Interviewer: What chemical problem does this site on TnpV, a protein from Bacillota, pose for an antibody?

Designer: Its helices mix leucines and aromatic rings with charged side chains, many of them acidic. A binder has to cover the greasy parts while giving partners to any polar groups it takes out of water. Every structure and binding effect we discuss is computed rather than measured.

Interviewer: The target sequence is: MEGIAGIQYREMNGVQIPVLEGVMSEEKMLASLNRYGRIAAQEMKRTDQAQYEMMLLSGKLMERLMKIQTEAEEYHEKLAESLLKTWTREDRTDPYNTLEMTNLRIQADMEAQKQVMEEIIHPRIG

The starting antibody Fv is: VH: QVQLVQSGAEVKKPGASVKVSCKAFGYTFIIFAIHWVRQAPGQGLEWVGWISPRSGNTNYAQKFQGRVTMTRDTSISTAYMELSRLRSDDTAVYYCARDPPALDKLDIWGQGTMVTVSS VL: DIQMTQSPSSVSASVGDRVTIACRASESIGNKLNWYQQRPGKAPQLLIYAASTLQSGVPSRFSGSGSGTDFTLTINSLQPEDFATYYCQQHYTPNVTFGGGTKLEIK

The two are predicted to dock like this:
Amino acid sequence: MEGIAGIQYREMNGVQIPVLEGVMSEEKMLASLNRYGRIAAQEMKRTDQAQYEMMLLSGKLMERLMKIQTEAEEYHEKLAESLLKTWTREDRTDPYNTLEMTNLRIQADMEAQKQVMEEIIHPRIG
Amino acid sequence: QVQLVQSGAEVKKPGASVKVSCKAFGYTFIIFAIHWVRQAPGQGLEWVGWISPRSGNTNYAQKFQGRVTMTRDTSISTAYMELSRLRSDDTAVYYCARDPPALDKLDIWGQGTMVTVSS
Amino acid sequence: DIQMTQSPSSVSASVGDRVTIACRASESIGNKLNWYQQRPGKAPQLLIYAASTLQSGVPSRFSGSGSGTDFTLTINSLQPEDFATYYCQQHYTPNVTFGGGTKLEIK
Repeated sequence: MEGIAGIQYREMNGVQIPVLEGVMSEEKMLASLNRYGRIAAQEMKRTDQAQYEMMLLSGKLMERLMKIQTEAEEYHEKLAESLLKTWTREDRTDPYNTLEMTNLRIQADMEAQKQVMEEIIHPRIG
Repeated sequence: QVQLVQSGAEVKKPGASVKVSCKAFGYTFIIFAIHWVRQAPGQGLEWVGWISPRSGNTNYAQKFQGRVTMTRDTSISTAYMELSRLRSDDTAVYYCARDPPALDKLDIWGQGTMVTVSS
Repeated sequence: DIQMTQSPSSVSASVGDRVTIACRASESIGNKLNWYQQRPGKAPQLLIYAASTLQSGVPSRFSGSGSGTDFTLTINSLQPEDFATYYCQQHYTPNVTFGGGTKLEIK
């Protein structure tokens, strides 16, 4: 049964909360997010499921996740590129040695992701 | 919380050595260079050198070449600076600071370690 | 090594004033100039990097300008917490160097 025009209600933990028009389903939201948006959503849901569901239903979750994922991905890209450049120089890697360059790129992406998790994702969620 | 935590104050006699530690928290230790910067009482900041924790590569100010050794233990996210053949004008607060890759800045500093060299 | 010269060595000012601090490099450093604030008894804190980019969390009353050899830190509308010592630092060469500092005192 619909409530006031354009607003529907859903019960959560014994409380009626409004579901705003135009709020995206959880599945649709997750499909539209980048890697860091999905990680942030998982961490928020695991940490406090009740708050996650309330934010999802109010539309606040998607707004927050968009900000987090944009910052995280931009930092990752800049950091990974900076690491690759620095490590190529430190190791004096031949840029035509495909195996060495690929290994360094993989390592740079791994460390960039670890750093993004520690500096951006975990502090925002936890 | 991102932070660098340094070892406690040291009192040394001339000719001795001192080893200061700098432990990193809340970030990926191996990807940030660690700089050491000192400040004598009432004086400005003086760069000592830096270490890359990934490679162990170092770069020292010429003034300290031959007397300073920077090392690290990546298993405990800790950088070290050892200064040998101490003299009274080495009395200073010694800071560590992290250098984000390719951003060319020192964005996070330790609290400082006072090293006093006196007879 | 690249020498960094700051001027003035000290300046007296009142809350609400606009203060300008200069830094000159002995050779061109592009935009690789950073500014730090150090309050008495505390570690330095980064204010500005790349000559004009504010570090996250730094109030917008701080601004930096310049390139090459001549750089300026400007504090618009001084606040009580801004009375500290300010250092410039070049990060163009592997051997970084600091300016001599500028002490900003309450008038």

Numbering runs sequentially along each chain. Would heavy-chain S55R strengthen the grip on the target?

Designer: No, predicted binding stays roughly where it is. In CDR-H2, Ser55 rests against the target's Glu90. Arginine keeps that contact and adds a salt bridge to neighbouring Asp91. However, heavy-chain Pro101 leaves target Leu83, and heavy-chain Asp107 nears the similarly charged target Glu119, perhaps cancelling the benefit. The baseline, meaning the best design so far, remains the start.

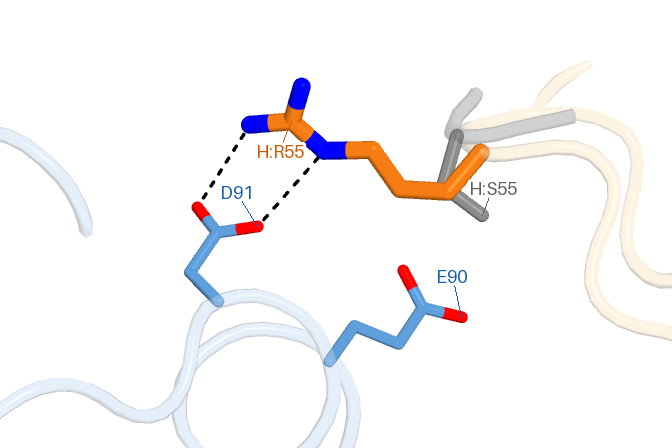
Heavy-chain S55R, with the old side chain gray, the new one orange, and target Glu90 and Asp91 blue. The close-ups each come from a single predicted structure, whose polar contacts are dashed; the description keeps to bonds found in a majority of the models.

Interviewer: Following heavy-chain S55T, how does the binder compare with the baseline?

Designer: It is predicted to bind comparably, so serine stays. Threonine only grazes target Glu90 and Asp91, but the looser contact has no evident cost here.

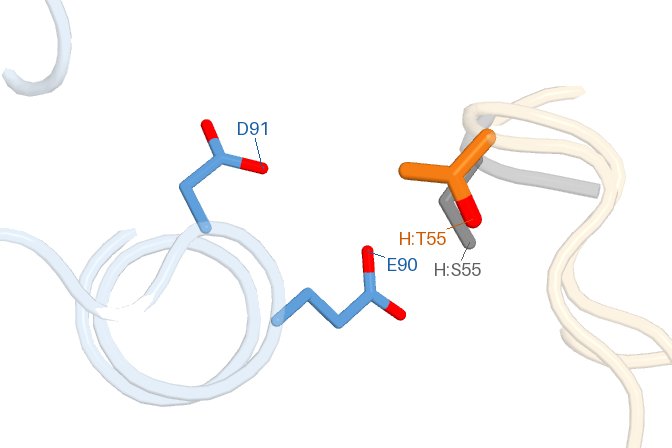
Heavy-chain S55T beside target Glu90 and Asp91.

Interviewer: Does heavy-chain P101S, in CDR-H3, enhance binding?

Designer: No, modelled binding is about the same, and proline stays. Its ring lies against target Leu79 and Leu83, whereas serine merely brushes Ser82 and Thr86. Other contacts rearrange, possibly compensating: heavy-chain Ile31 loses target Leu79, for example, while heavy-chain Phe32 gains it.

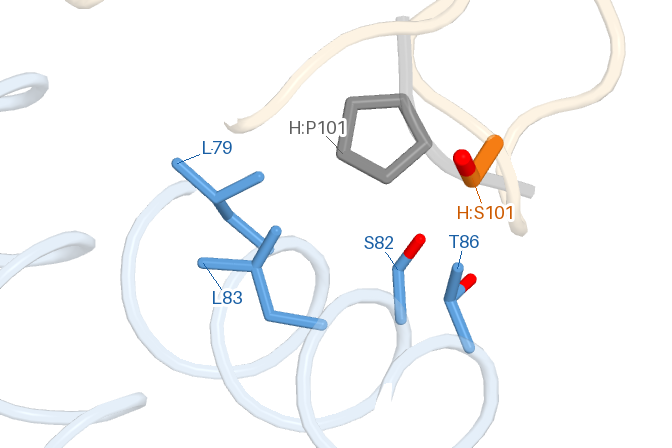
Heavy-chain P101S with target Leu79, Ser82, Leu83 and Thr86.

Interviewer: Would heavy-chain I31M tighten the grip?

Designer: No, it greatly weakens the predicted grip. In CDR-H1, Ile31 nestles among target Leu79, Leu83, Glu111 and Gln115. With methionine, the binder cannot be placed reliably. Both residues are hydrophobic, so isoleucine's compact, branched shape may be what matters.

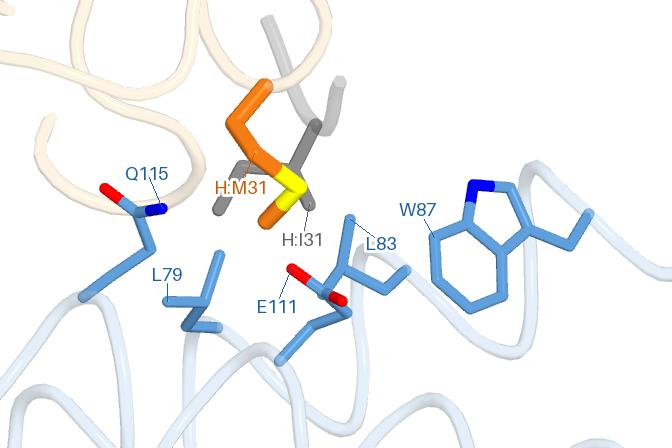
Heavy-chain I31M among target Leu79, Leu83, Trp87, Glu111 and Gln115.

Interviewer: How does heavy-chain N57A compare with the baseline?

Designer: Expected binding is comparable, and the replacement is set aside. Asn57, in CDR-H2, only skims target Glu90, so there seems little to lose when alanine makes no lasting contact.

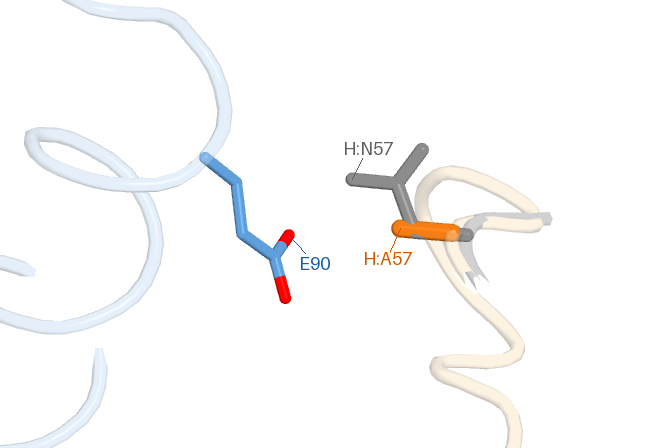
Heavy-chain N57A near target Glu90.

Interviewer: Does heavy-chain S55E enhance binding?

Designer: No, it sharply reduces predicted binding. Serine sits against target Glu90, but the glutamate variant has no dependable bound arrangement. Repulsion from Glu90 and Asp91 is a plausible cause, since the longer but positive arginine is tolerated.

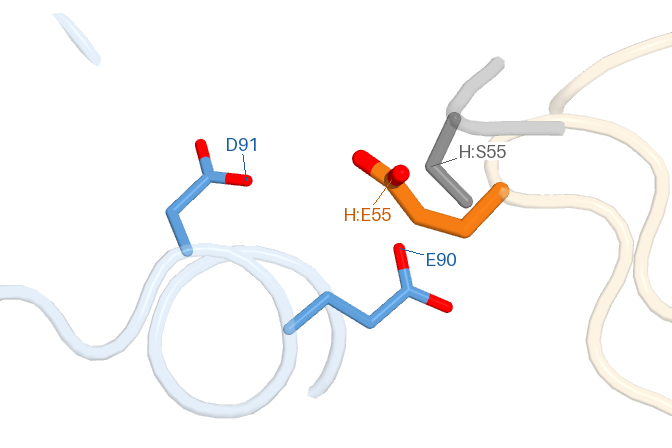
Heavy-chain S55E beside target Glu90 and Asp91.

Interviewer: Would heavy-chain R54I strengthen the hold?

Designer: No, the modelled hold is far weaker. Arg54, in CDR-H2, leans on target Trp87 and forms salt bridges with Glu90 and Asp91. Isoleucine cannot pair with those acids, which may be why no convincing complex emerges.

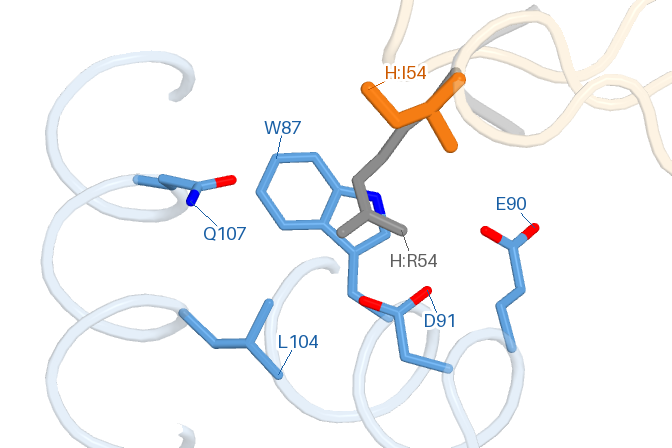
Heavy-chain R54I laid onto the earlier design's pose, with target Trp87, Glu90, Asp91, Leu104 and Gln107.

Interviewer: Following heavy-chain L103Y, how does the binder compare?

Designer: It is predicted to bind better and becomes the baseline. Leu103, in CDR-H3, has no consistent partner, while tyrosine settles against target Tyr75 and Lys78. Its broad ring probably suits both an aromatic neighbour and lysine's hydrocarbon stem, outweighing a lost contact between heavy-chain Ile31 and target Leu79.

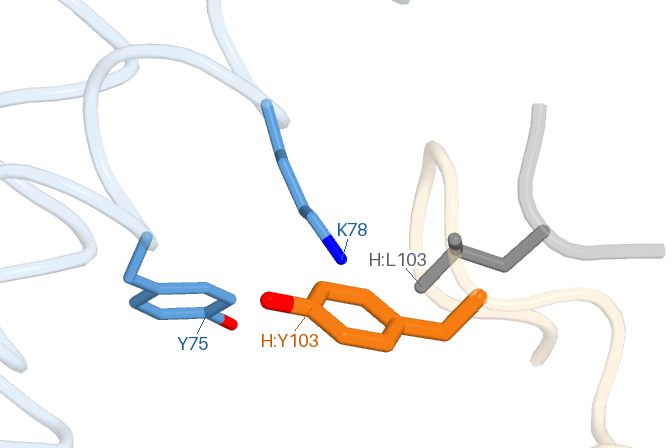
Heavy-chain L103Y with target Tyr75 and Lys78.

Interviewer: Does heavy-chain R54F enhance binding from there?

Designer: No, computed binding falls steeply, leaving no trustworthy placement. Phenylalanine could in principle meet target Trp87 as arginine does, but it cannot bridge to Glu90 and Asp91. Together with isoleucine, this suggests that hydrophobic bulk cannot stand in for the charge.

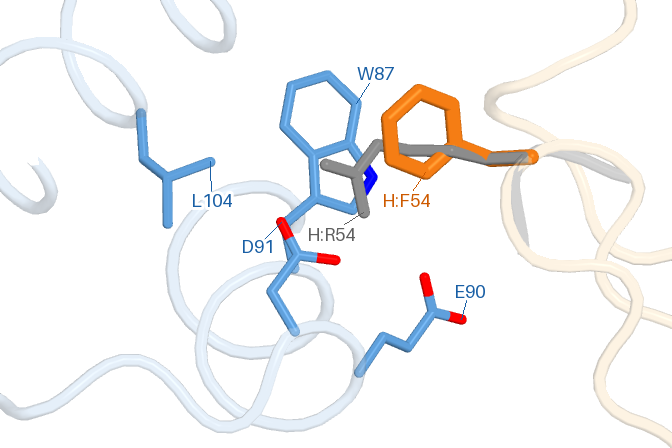
Heavy-chain R54F laid onto the earlier design's pose, with target Trp87, Glu90, Asp91 and Leu104.

Interviewer: Would heavy-chain S55T strengthen the grip of this baseline?

Designer: No, this time it weakens the predicted grip. Ser55 now both touches target Glu90 and hydrogen-bonds to it, and threonine keeps only the touch. The starting design lacks that bond, which may explain why the same replacement is neutral there.

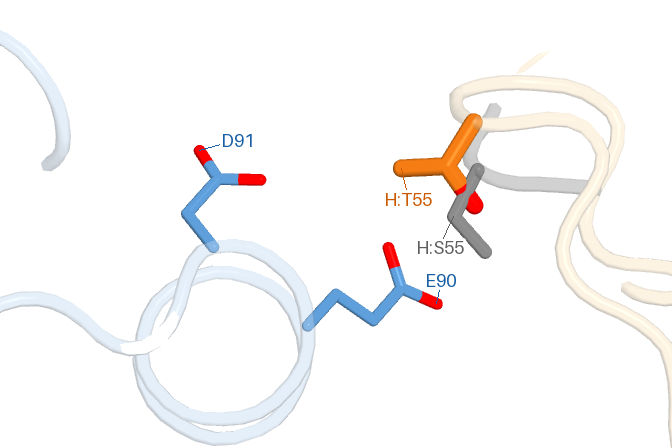
Heavy-chain S55T with target Glu90 and Asp91.

Interviewer: Following heavy-chain S52R, how does binding compare?

Designer: It is predicted to be far better, so Arg52 joins Tyr103 in the baseline. In CDR-H2, serine's hydrogen bond to target Glu90 gives way to a salt bridge, and arginine also lies against Thr86. Heavy-chain Arg54 gives up its own bridge to Glu90, while heavy-chain Asn57 gains a hydrogen bond to it and heavy-chain Thr28 meets target Lys114. The two adjacent acids now have an arginine each, a likely source of the gain.

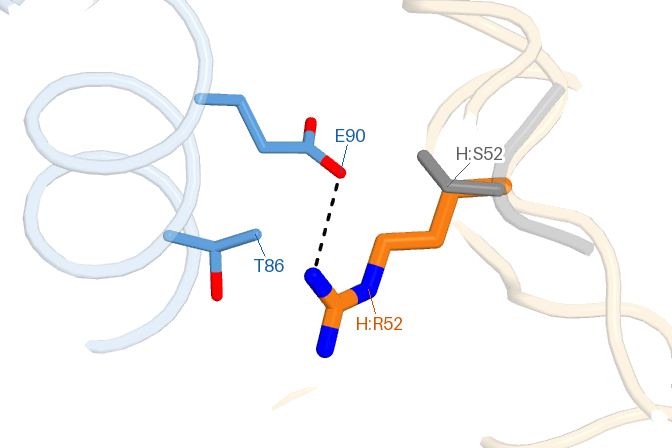
Heavy-chain S52R with target Thr86 and Glu90.

Interviewer: Does heavy-chain P101I enhance binding?

Designer: No, it greatly reduces modelled binding. Proline's contacts with target Leu79 and Leu83 vanish, and isoleucine hardly reaches Ser82 and Thr86. Heavy-chain Thr28, Ile30 and Asn57 lose contacts too. Serine gives up the same leucines without penalty on the earlier baseline, so these contacts don't fully explain the drop.

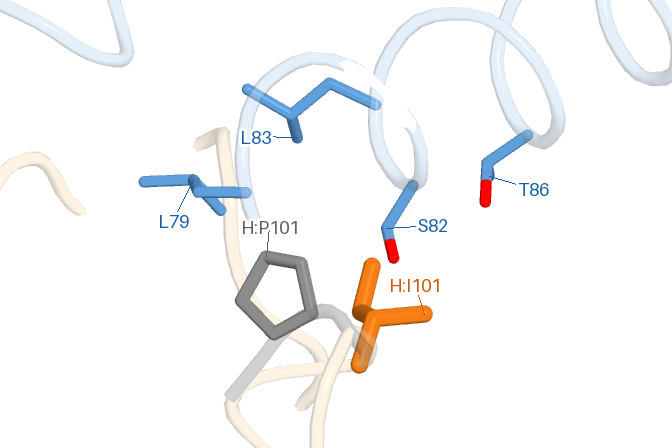
Heavy-chain P101I with target Leu79, Ser82, Leu83 and Thr86.

Interviewer: Would heavy-chain P100N strengthen the grip?

Designer: Yes, this step strengthens predicted binding and is carried forward. Pro100, in CDR-H3, makes no persistent contact, whereas asparagine rests against target Tyr75 and hydrogen-bonds to it. Its amide plausibly suits that partly polar residue. CDR-H1 contacts also shift: heavy-chain Ile31 gains target Trp87 and heavy-chain Phe32 gains target Leu79, while heavy-chain Ile30 loses target Glu111.

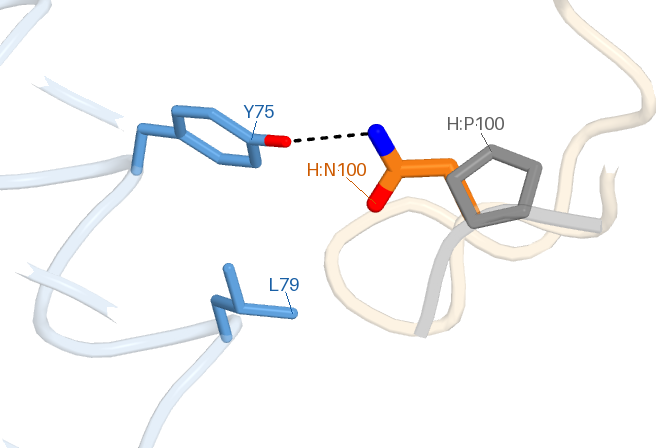
Heavy-chain P100N with target Tyr75 and Leu79.

Interviewer: Following heavy-chain S55N, how does the binder compare with the baseline?

Designer: It is expected to bind comparably, so serine remains. Asparagine sits less snugly against target Glu90 but preserves the hydrogen bond, which may be enough.

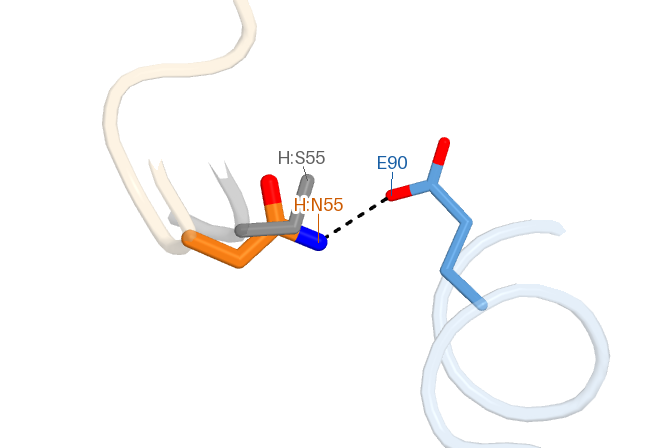
Heavy-chain S55N beside target Glu90.

Interviewer: Which variant ranks highest overall?

Designer: Heavy-chain S52R+P100N+L103Y, with the light-chain sequence unchanged. It is predicted to bind far better than the start, and its interface is modelled with confidence. Its sequence is: VH: QVQLVQSGAEVKKPGASVKVSCKAFGYTFIIFAIHWVRQAPGQGLEWVGWIRPRSGNTNYAQKFQGRVTMTRDTSISTAYMELSRLRSDDTAVYYCARDNPAYDKLDIWGQGTMVTVSS VL: DIQMTQSPSSVSASVGDRVTIACRASESIGNKLNWYQQRPGKAPQLLIYAASTLQSGVPSRFSGSGSGTDFTLTINSLQPEDFATYYCQQHYTPNVTFGGGTKLEIK

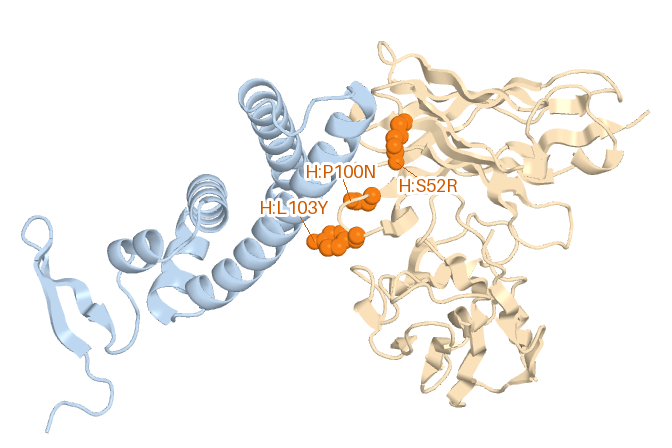
The whole final complex, with the target pale blue, the binder pale orange, and side chains that differ from the start as orange spheres.

Interviewer: What does this target want from a binder?

Designer: The predictions favor an interface carried by the three heavy-chain loops. In CDR-H2, they favor arginines at 52 and 54 for target Glu90 and Asp91, supported by small, neutral hydrogen-bond donors at 55 and 57.

In CDR-H1, they favor branched Ile31 against target Leu83 and Trp87. Heavy-chain Phe32 covers target Leu79, and heavy-chain Thr28 hydrogen-bonds to target Lys114 and Gln115, though neither is varied here.

In CDR-H3, they favor an amide at 100 for target Tyr75, proline at 101 against target Leu79 and Ser82, and an aromatic ring at 103 for target Tyr75 and Lys78. Heavy-chain Ala102 tucks into the same patch, and heavy-chain Arg98 pairs with target Glu119.

The heavy-chain choices they disfavor are an acid at 55, a hydrophobic residue in place of Arg54, methionine at 31, isoleucine at 101, and threonine at 55 where it costs the hydrogen bond to target Glu90.